Nanobody substitutions against a Frankia RelE family toxin

The target is a type II toxin-antitoxin system RelE family toxin from an unclassified Frankia.

Target sequence: MKYTFRWRERAVRQLRAIPQPTALALLRALSLLGDDPRRPGSQVKKLAGHEDRYRLRVGDHRLLYEMDDGVLVVLAVGVGHRREVYCGM

Starting nanobody, numbered sequentially along the chain: QVQLQESGGGLVQAGGSLRLSCAASGTIDGIRVDGWYRQAPGKEREFVAAIFGNGNPYYADSVKGRFTISRDNAKNTVYLQMNSLKPEDTAVYYCAVFLIYTRTGDGYLYWGQGTQVTVSS

Predicted structure:
Amino acid sequence: MKYTFRWRERAVRQLRAIPQPTALALLRALSLLGDDPRRPGSQVKKLAGHEDRYRLRVGDHRLLYEMDDGVLVVLAVGVGHRREVYCGM
Amino acid sequence: QVQLQESGGGLVQAGGSLRLSCAASGTIDGIRVDGWYRQAPGKEREFVAAIFGNGNPYYADSVKGRFTISRDNAKNTVYLQMNSLKPEDTAVYYCAVFLIYTRTGDGYLYWGQGTQVTVSS
């Protein structure tokens, strides 16, 4: 079974800049999300004010993504408590 | 373009060992994370172990010290050596490969079909 993603250049840079254990935590959460990228729950939240934009949270780490024509597009990777940290992505 | 072929599952007594293999054809210029997950009946699929392209391995707390993940780059194969097996390790084990082509941003997640591991007491 195969799932496809798009990663914005900034998101790739951010993923490479964080420690591997942190990157792994985000990637394994994304891997387990793969069959339902819109699923509601404590780990995934739909962001207000945006069409089809979501935040996947693992501890203090976050992965911001959008669903674009059936493709999960990773916009940003970061640590933070404010969703505004990802605005403008 | 990446095909996953899992092998090595089976029935083993508690305290025994098994070695799982995941042959993953293809090459990548980018980020690659190979991993193993498992799913017991009635439970959610859970992380077991992963290895990054630089060879650094990482483990779930429940398997640290008993399981070892490794990668043979010449064979494009990832192994999971499982020692000191317990009945609670009984599950279907899935190989997963996460790829990100850093030049284009294209990303892929491949899942294997799974291999049954059964640990009898």
């Amino acid at each position: 079974m195969k799932y496809t993603f798009r990663w914005r250049e900034r998101a790739v840079r951010q993923l490479r800049a964080i420690p591997q254990p942190t990157a792994l935590a985000l990637l394994r959460a994304l891997s387990l999300l793969g069959d339902d990228p819109r699923r509601p729950g404590s780990q995934v939240k739909k962001l207000a004010g945006h069409e089809d934009r979501y935040r996947l949270r693992v501890g203090d780490h976050r992965l911001l993504y959008e669903m674009d024509d059936g493709v999960l597009v990773v916009l940003a990777v970061g640590v933070g408590h404010r969703r505004e940290v990802y605005c403008g992505m | 373009q990446v095909q996953l072929q899992e092998s090595g599952g089976g029935l083993v007594q508690a305290g025994g060992s098994l070695r799982l293999s995941c042959a993953a054809s293809g090459t990548i210029d980018g980020i690659r994370v190979d991993g193993w997950y498992r799913q017991a009946p009635g439970k959610e699929r859970e992380f077991v172990a992963a290895i990054f392209g630089n060879g650094n391995p990482y483990y779930a707390d429940s398997v640290k010290g008993r399981f070892t993940i490794s990668r043979d780059n010449a064979k494009n194969t990832v192994y999971l050596q499982m020692n000191s097996l317990k009945p609670e390790d009984t599950a279907v084990y899935y190989c997963a490969v996460f790829l990100i082509y850093t030049r284009t941003g294209d990303g892929y997640l491949y899942w294997g079909q799974g291999t049954q591991v059964t640990v009898s007491s």

Every structure and outcome here is computed, and none is measured.

1. Would Y108L and L109F, in the nanobody's CDR3, change predicted binding from that of the starting design? No, hardly at all. L108 stays against target T4 but gives up target K2. F109 keeps the backbone hydrogen bond to target Y3 while losing contact with target F5. Such a bond needs no particular side chain, which may explain the tolerance. The starting sequence remains the working design, the best so far and the basis of each new variant.

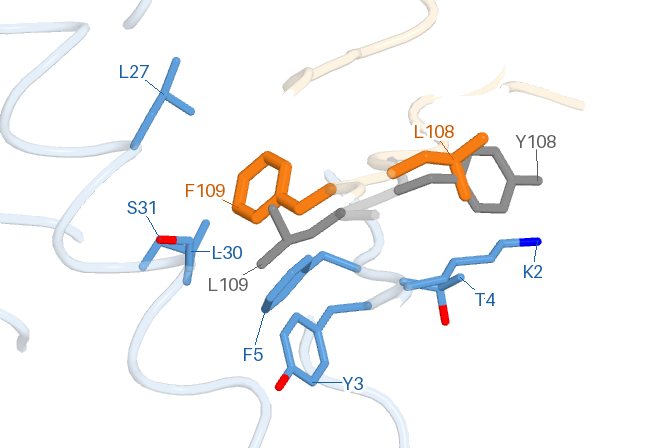
Y108L and L109F near target K2, Y3, T4 and F5, with old side chains gray, new ones orange and target residues blue. These views use one predicted model apiece and draw its polar contacts as dashes; the text follows the consensus of the predictions, so the two can differ.

2. In the model, do N54R, T104I and G105S tighten or loosen the complex? They loosen it greatly, and are dropped. In CDR2, N54 hydrogen-bonds to target Q20, whereas the longer R54 finds no lasting partner, and binder Y58 also loses its bond to that glutamine. I104 gives up a faint contact with target R6, while S105 preserves the backbone bond to target W7. The losses at the glutamine may contribute, but no substitution is tested alone.

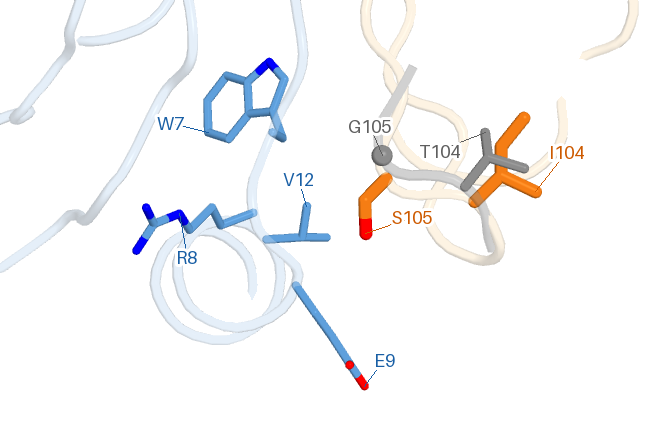
G105S and T104I beside target W7, R8, E9 and V12.

3. Relative to the working design, would Y58F, F98I and Y108H be expected to raise or lower binding? Lower it sharply, most likely. F58 still lies against target Q20, P21 and L24 but lacks the hydroxyl for bonding to the glutamine. In CDR3, F98 spans target F5, W7, L27 and L30, of which the smaller I98 reaches only L27. H108 lets go of target K2 and T4. Thinner hydrophobic coverage plausibly accounts for part of the loss.

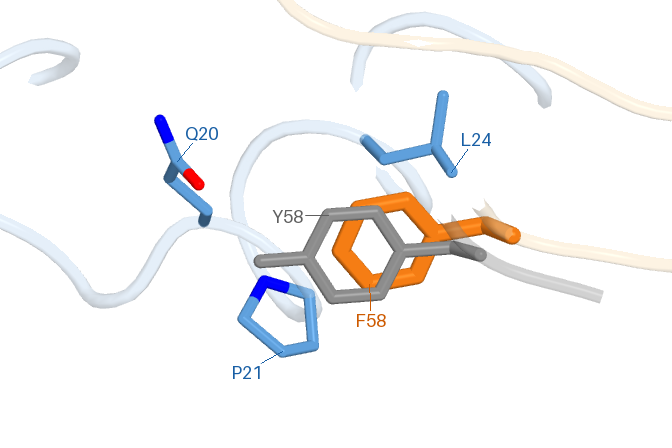
Y58F with target Q20, P21 and L24.

4. Do G30S, N54S and L99V weaken predicted binding? Yes, they do. S54 retains the hydrogen bond to target Q20, and binder positions 30 and 99 have no stable hold on the target before or after. Yet the nanobody moves: its F98 trades target L30 for L15, and its I100 trades target W7 for V12. The substituted residues' own contacts do not explain the decline.

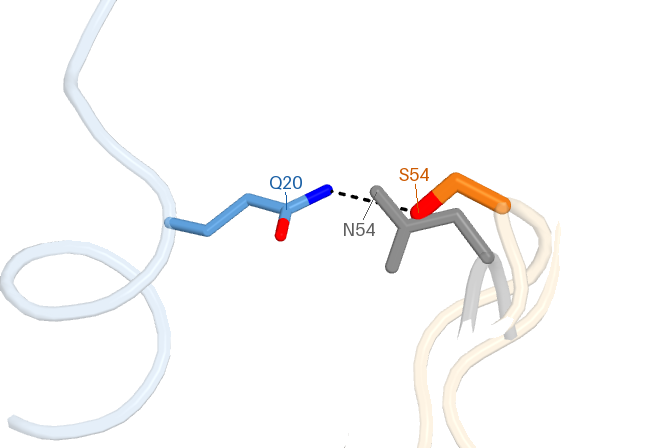
N54S next to target Q20.

5. With G105L and G107A, is modelled binding tightened or loosened? Loosened, by the look of it. These CDR3 glycines form backbone hydrogen bonds to target W7 and F5, respectively, along a strand. Both bonds disappear, and instead L105 touches target E9 and V12 while A107 touches target F5 and W7. Added side chains may hinder the close approach that backbone pairing requires, and the new contacts apparently fail to compensate.

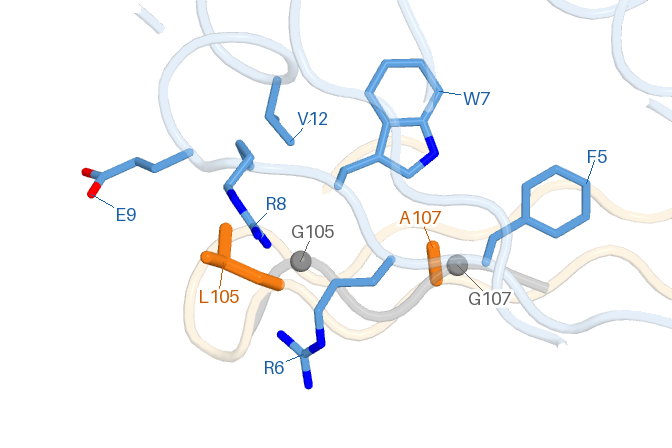
G105L and G107A alongside target F5, W7, E9 and V12.

6. Would L99P, Y101R and T102V leave the nanobody binding any differently from the working design? Yes, far more weakly, the model predicts. Of these CDR3 residues, only T102 originally makes a consistent contact, with target V12. The variant cannot be placed reliably on the target, so its contacts are unknown. Proline restricts the backbone and could distort the loop, though that is conjecture.

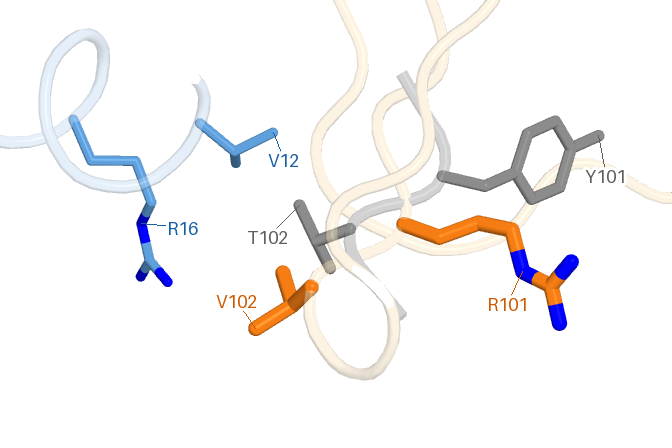
T102V and Y101R with target V12 and R16.

7. Do F52I, Y108V and L109Y tighten or loosen the computed complex? They loosen it severely, leaving no trustworthy binding arrangement. In the working design, F52 rests on target Q20 and L24, Y108 on target K2 and T4, and L109 among target Y3, F5 and S31. Removing two aromatic rings while enlarging the leucine may spoil the fit of both CDR2 and CDR3, but the effects cannot be separated.

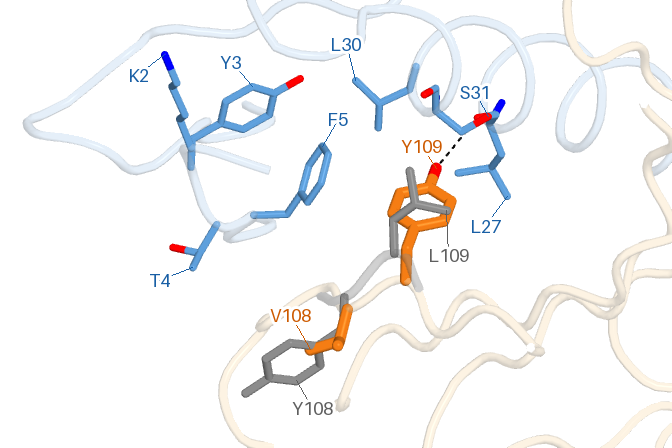
L109Y and Y108V near target K2, Y3, T4, F5 and S31.

8. Would N54S, N56K and G107W be expected to raise or lower binding? Lower it by a wide margin. Beforehand, both binder asparagines hydrogen-bond to target Q20, and G107 pairs with the backbone of target F5. Afterward, the nanobody's position is too uncertain for contacts to be read. S54 can keep its bond, as variant 4 shows, so suspicion leans toward the lysine or the bulky tryptophan beside the target strand.

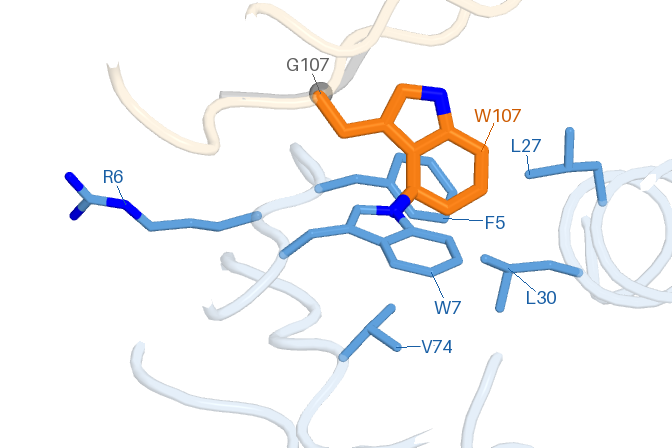
G107W with target F5, R6, W7, L27, L30 and V74.

9. Do G30R, R32Y and D34E, all in CDR1, weaken predicted binding? No, they strengthen it, and this variant becomes the working design. Where R32 has no regular partner, Y32 lies against target L15 and R16 and hydrogen-bonds to that leucine's backbone. The nanobody resettles, bringing its F98 onto target L15 and its I100 onto target V12 and R16. E34 makes no lasting contact, and R30 puts a positive charge near the similarly charged target R16. The tyrosine, whose ring suits the nonpolar parts of this helix, is the likeliest contributor, although it is not isolated.

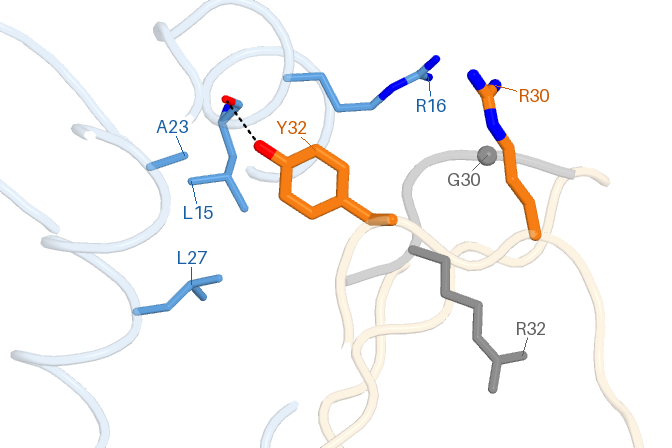
R32Y and G30R near target L15, R16, A23 and L27, with the old binder laid onto the new pose.

10. With Y32G, A50I and Y108F, is predicted binding tighter or looser than in the new working design? Much looser, it seems. G32 has no side chain to reach target L15 and R16, and the tyrosine's hydrogen bond goes too. I50 still meets target L24, and F108 meets target R6, as Y108 now does in the working design. Since those contacts survive, removal of the binder's Y32 is the most plausible cause.

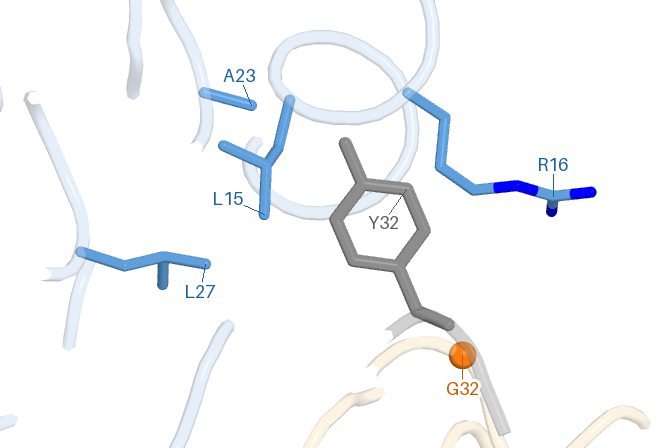
Y32G opposite target L15, R16, A23 and L27.

11. Would F52S and F98Y make any difference to modelled binding? Yes, it becomes far weaker. S52 exchanges ring contacts with target Q20 and L24 for a hydrogen bond to the glutamine. Y98 keeps target L27 but loses target W7 and L15, and binder Y32 loses its hydrogen bond. A hydroxyl may be unwelcome in the hydrophobic patch around binder position 98, though the missing CDR2 ring could matter as well.

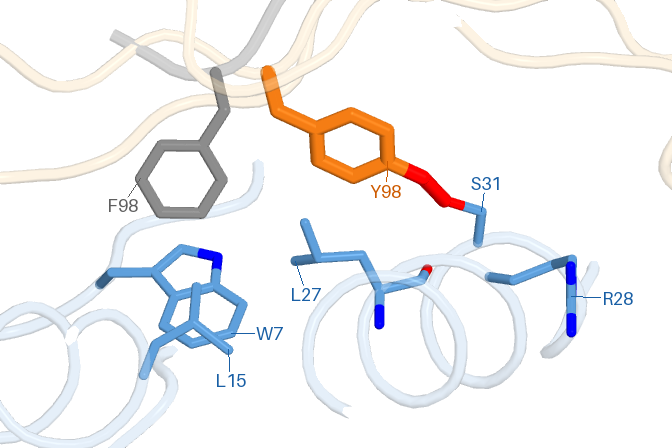
F98Y among target W7, L15, L27, R28 and S31.

12. In the model, do R30Y and Y108W tighten or loosen the complex? Neither appreciably, so the working design stands. Y30 removes the positive charge near target R16 and only grazes that residue. W108 keeps target R6 and extends to target T4. The apparent charge repulsion therefore seems to cost little, and extra ring surface along this polar face of the strand seems to earn little.

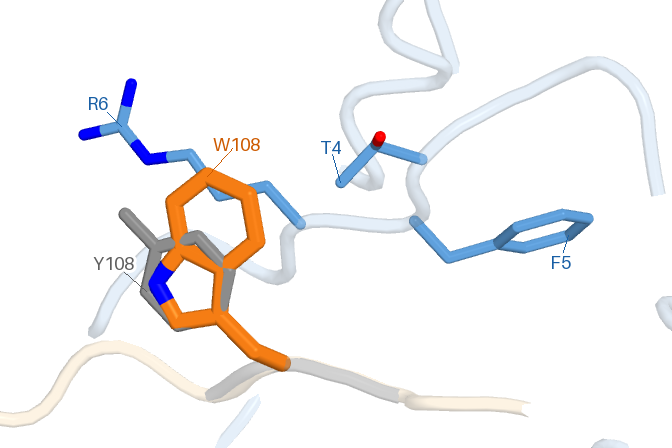
Y108W along target T4, F5 and R6.

13. Relative to the working design, would F98E and G107W be expected to raise or lower binding? Lower it substantially, in all likelihood. E98 brings a charge to a hydrophobic patch and, of target W7, L15 and L27, retains only L27. In the arrangement adopted with variant 9, binder G107 pairs with the backbone of target W7. W107 sacrifices that bond for contacts with target W7, V12 and L15. Either substitution could be costly.

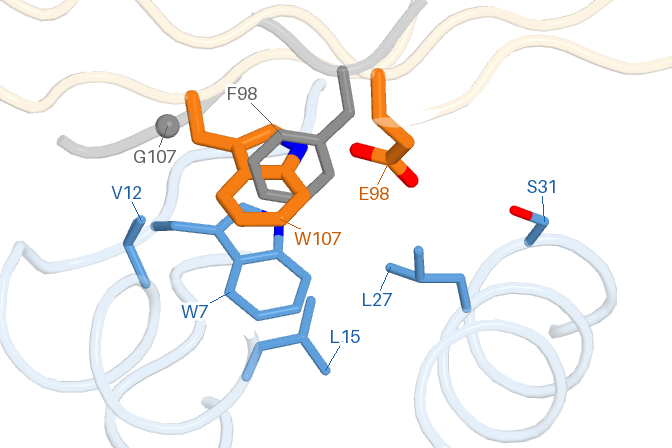
G107W and F98E with target W7, V12, L15 and L27.

14. Do I100Y and G107F weaken computed binding? Yes, greatly. Y100 holds on to target V12 but loses target R16. F107 forfeits the backbone bond to target W7 and leans on target W7, V12 and L15, while binder F98 loses target W7 and L15. This suggests that a large ring at binder position 107 competes for surface the nanobody already covers.

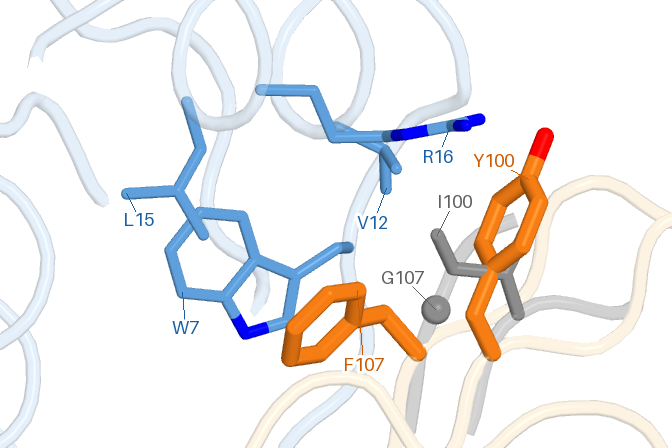
G107F and I100Y beside target W7, V12, L15 and R16.

15. With R30S and Y32K, is predicted binding tightened or loosened? Loosened, apparently. S30 removes the like charge near target R16, but K32 reproduces none of the tyrosine's contacts with target L15 and R16. The nanobody shifts, its F98 leaving target L15 and its I100 leaving target V12 and R16. This reverses the contacts gained in variant 9 and suggests that the tyrosine helps hold that arrangement.

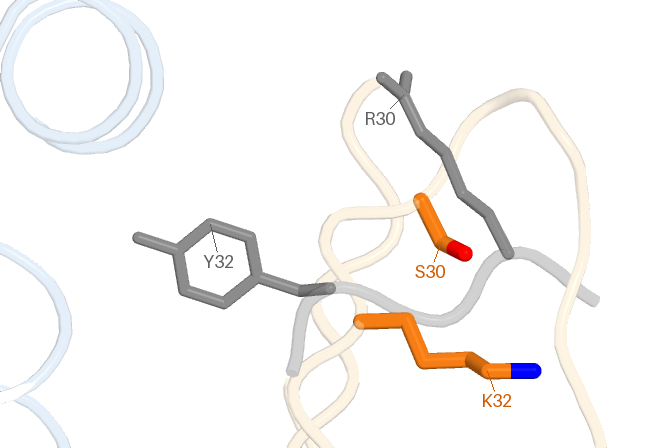
Y32K and R30S, with the old binder laid onto the new pose and no target residue close enough to draw.

16. Would R30S and Y32R leave the nanobody binding any differently from the working design? Yes, much more weakly, according to the prediction. Neither new residue engages the target consistently, and as the nanobody moves, its F98 loses target W7 and L15. A flexible, positive side chain is probably a poor replacement for a ring beside the nonpolar L15 and positive R16 of the target.

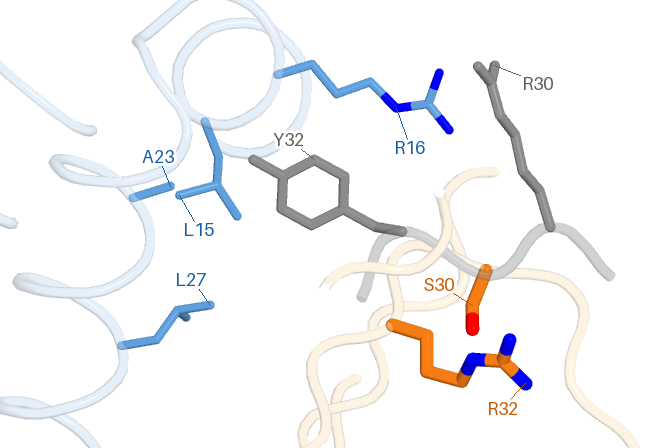
Y32R and R30S with target L15, R16, A23 and L27.

17. Do R30S, N54S and T102I tighten or loosen the modelled complex? Neither; it is about the same, and they are not kept. S30 again removes the charge near target R16, S54 maintains the hydrogen bond to target Q20, and binder position 102 has no persistent contact either way. Because R30S is tolerated here, the losses in variants 15 and 16 point more firmly to replacing binder Y32.

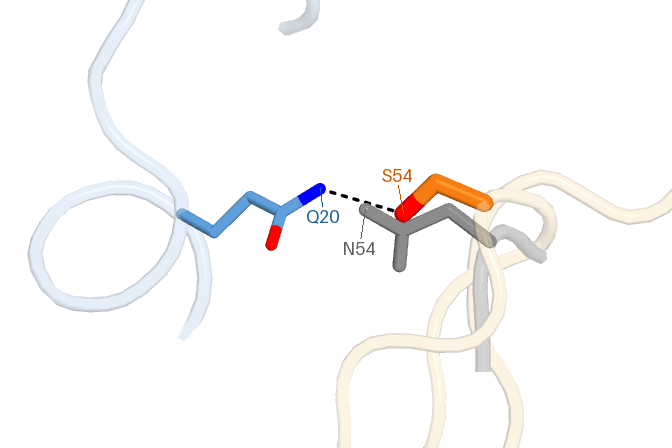
N54S facing target Q20.

18. Would D29S and V33I, in CDR1, be expected to raise or lower binding? Raise it, most likely, and both join the working design. V33 only brushes target L27, whereas I33, one carbon larger, settles against it. Binder position 29 has no stable contact before or after. In the framework, Y37 gains a hydrogen bond to the backbone of target L24, while E44 forms a salt bridge, and the R45 backbone a hydrogen bond, with target R28. Binder Y32 and N54 lose their hydrogen bonds. Better hydrophobic filling and the framework bonds plausibly outweigh those losses, though D29S may share the credit.

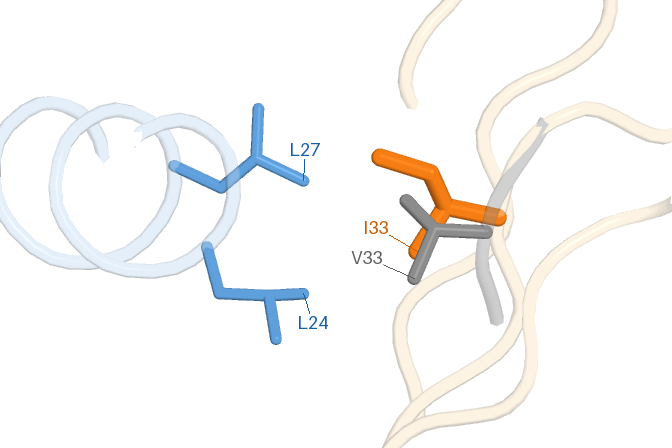
V33I beside target L24 and L27.

19. Do F98H and T104S weaken predicted binding? Yes, by a large amount. F98 reaches target W7, V12, L15 and L27, of which the smaller, more polar H98 keeps only L27. Binder E44 also loses its salt bridge to target R28, gaining one to target R39. S104 skims target E9 just as T104 does, so the histidine is the likelier cause.

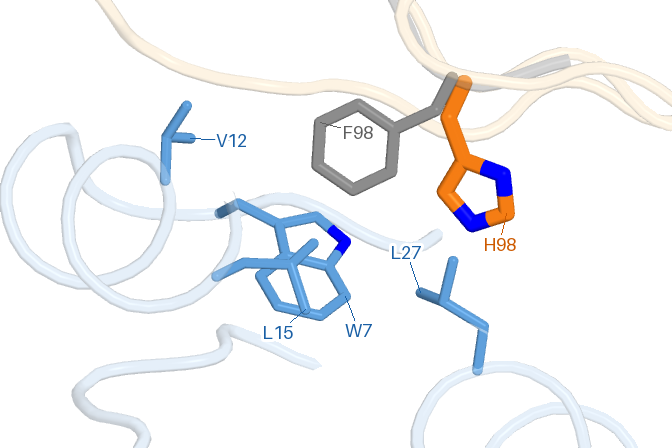
F98H among target W7, V12, L15 and L27.

The best design overall is variant 18, which carries D29S, G30R, R32Y, V33I and D34E and is predicted to bind far better than the starting nanobody.

Final sequence: QVQLQESGGGLVQAGGSLRLSCAASGTISRIYIEGWYRQAPGKEREFVAAIFGNGNPYYADSVKGRFTISRDNAKNTVYLQMNSLKPEDTAVYYCAVFLIYTRTGDGYLYWGQGTQVTVSS

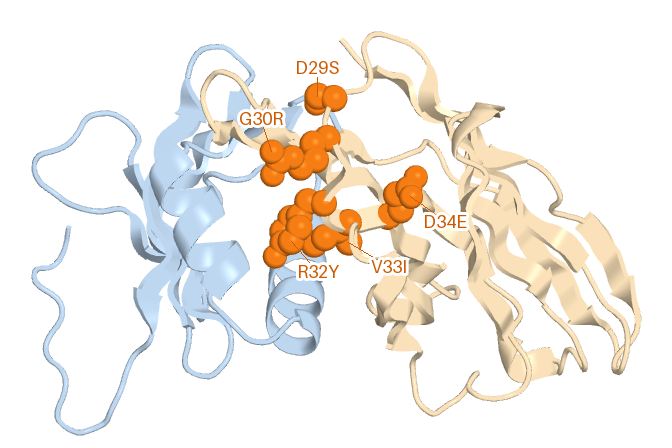
The whole final complex, with the target pale blue, the binder pale orange and side chains that differ from the start as orange spheres.

The predictions favor a binder that covers the target's hydrophobic patch of W7, V12, L15 and L27. Phenylalanine at binder position 98 sits at its center, supported by tyrosine at 32 and isoleucines at 33 and 100. Along the target strand, they favor glycine at binder position 107 and leucine at 109, whose backbones pair with target W7 and F5, together with an acidic D106 opposite target R6. On the neighboring helix, binder F47, A50, F52 and Y58 surround target L24, binder N56 and Y58 hydrogen-bond to target Q20, and binder Y37, E44 and R45 engage target R28.

The predictions disfavor smaller or more polar replacements for binder F98, glycine or a positive side chain at 32, added bulk at 107, and loss of the ring at 52. Each of these lessons is inferred from variants with several substitutions. There seems to be more freedom at binder positions 30 and 108, and serine can supply the hydrogen bond at 54. Above all, the modelled outcomes argue against adding side-chain contacts at the expense of backbone pairing or of binder F98's reach across the hydrophobic patch.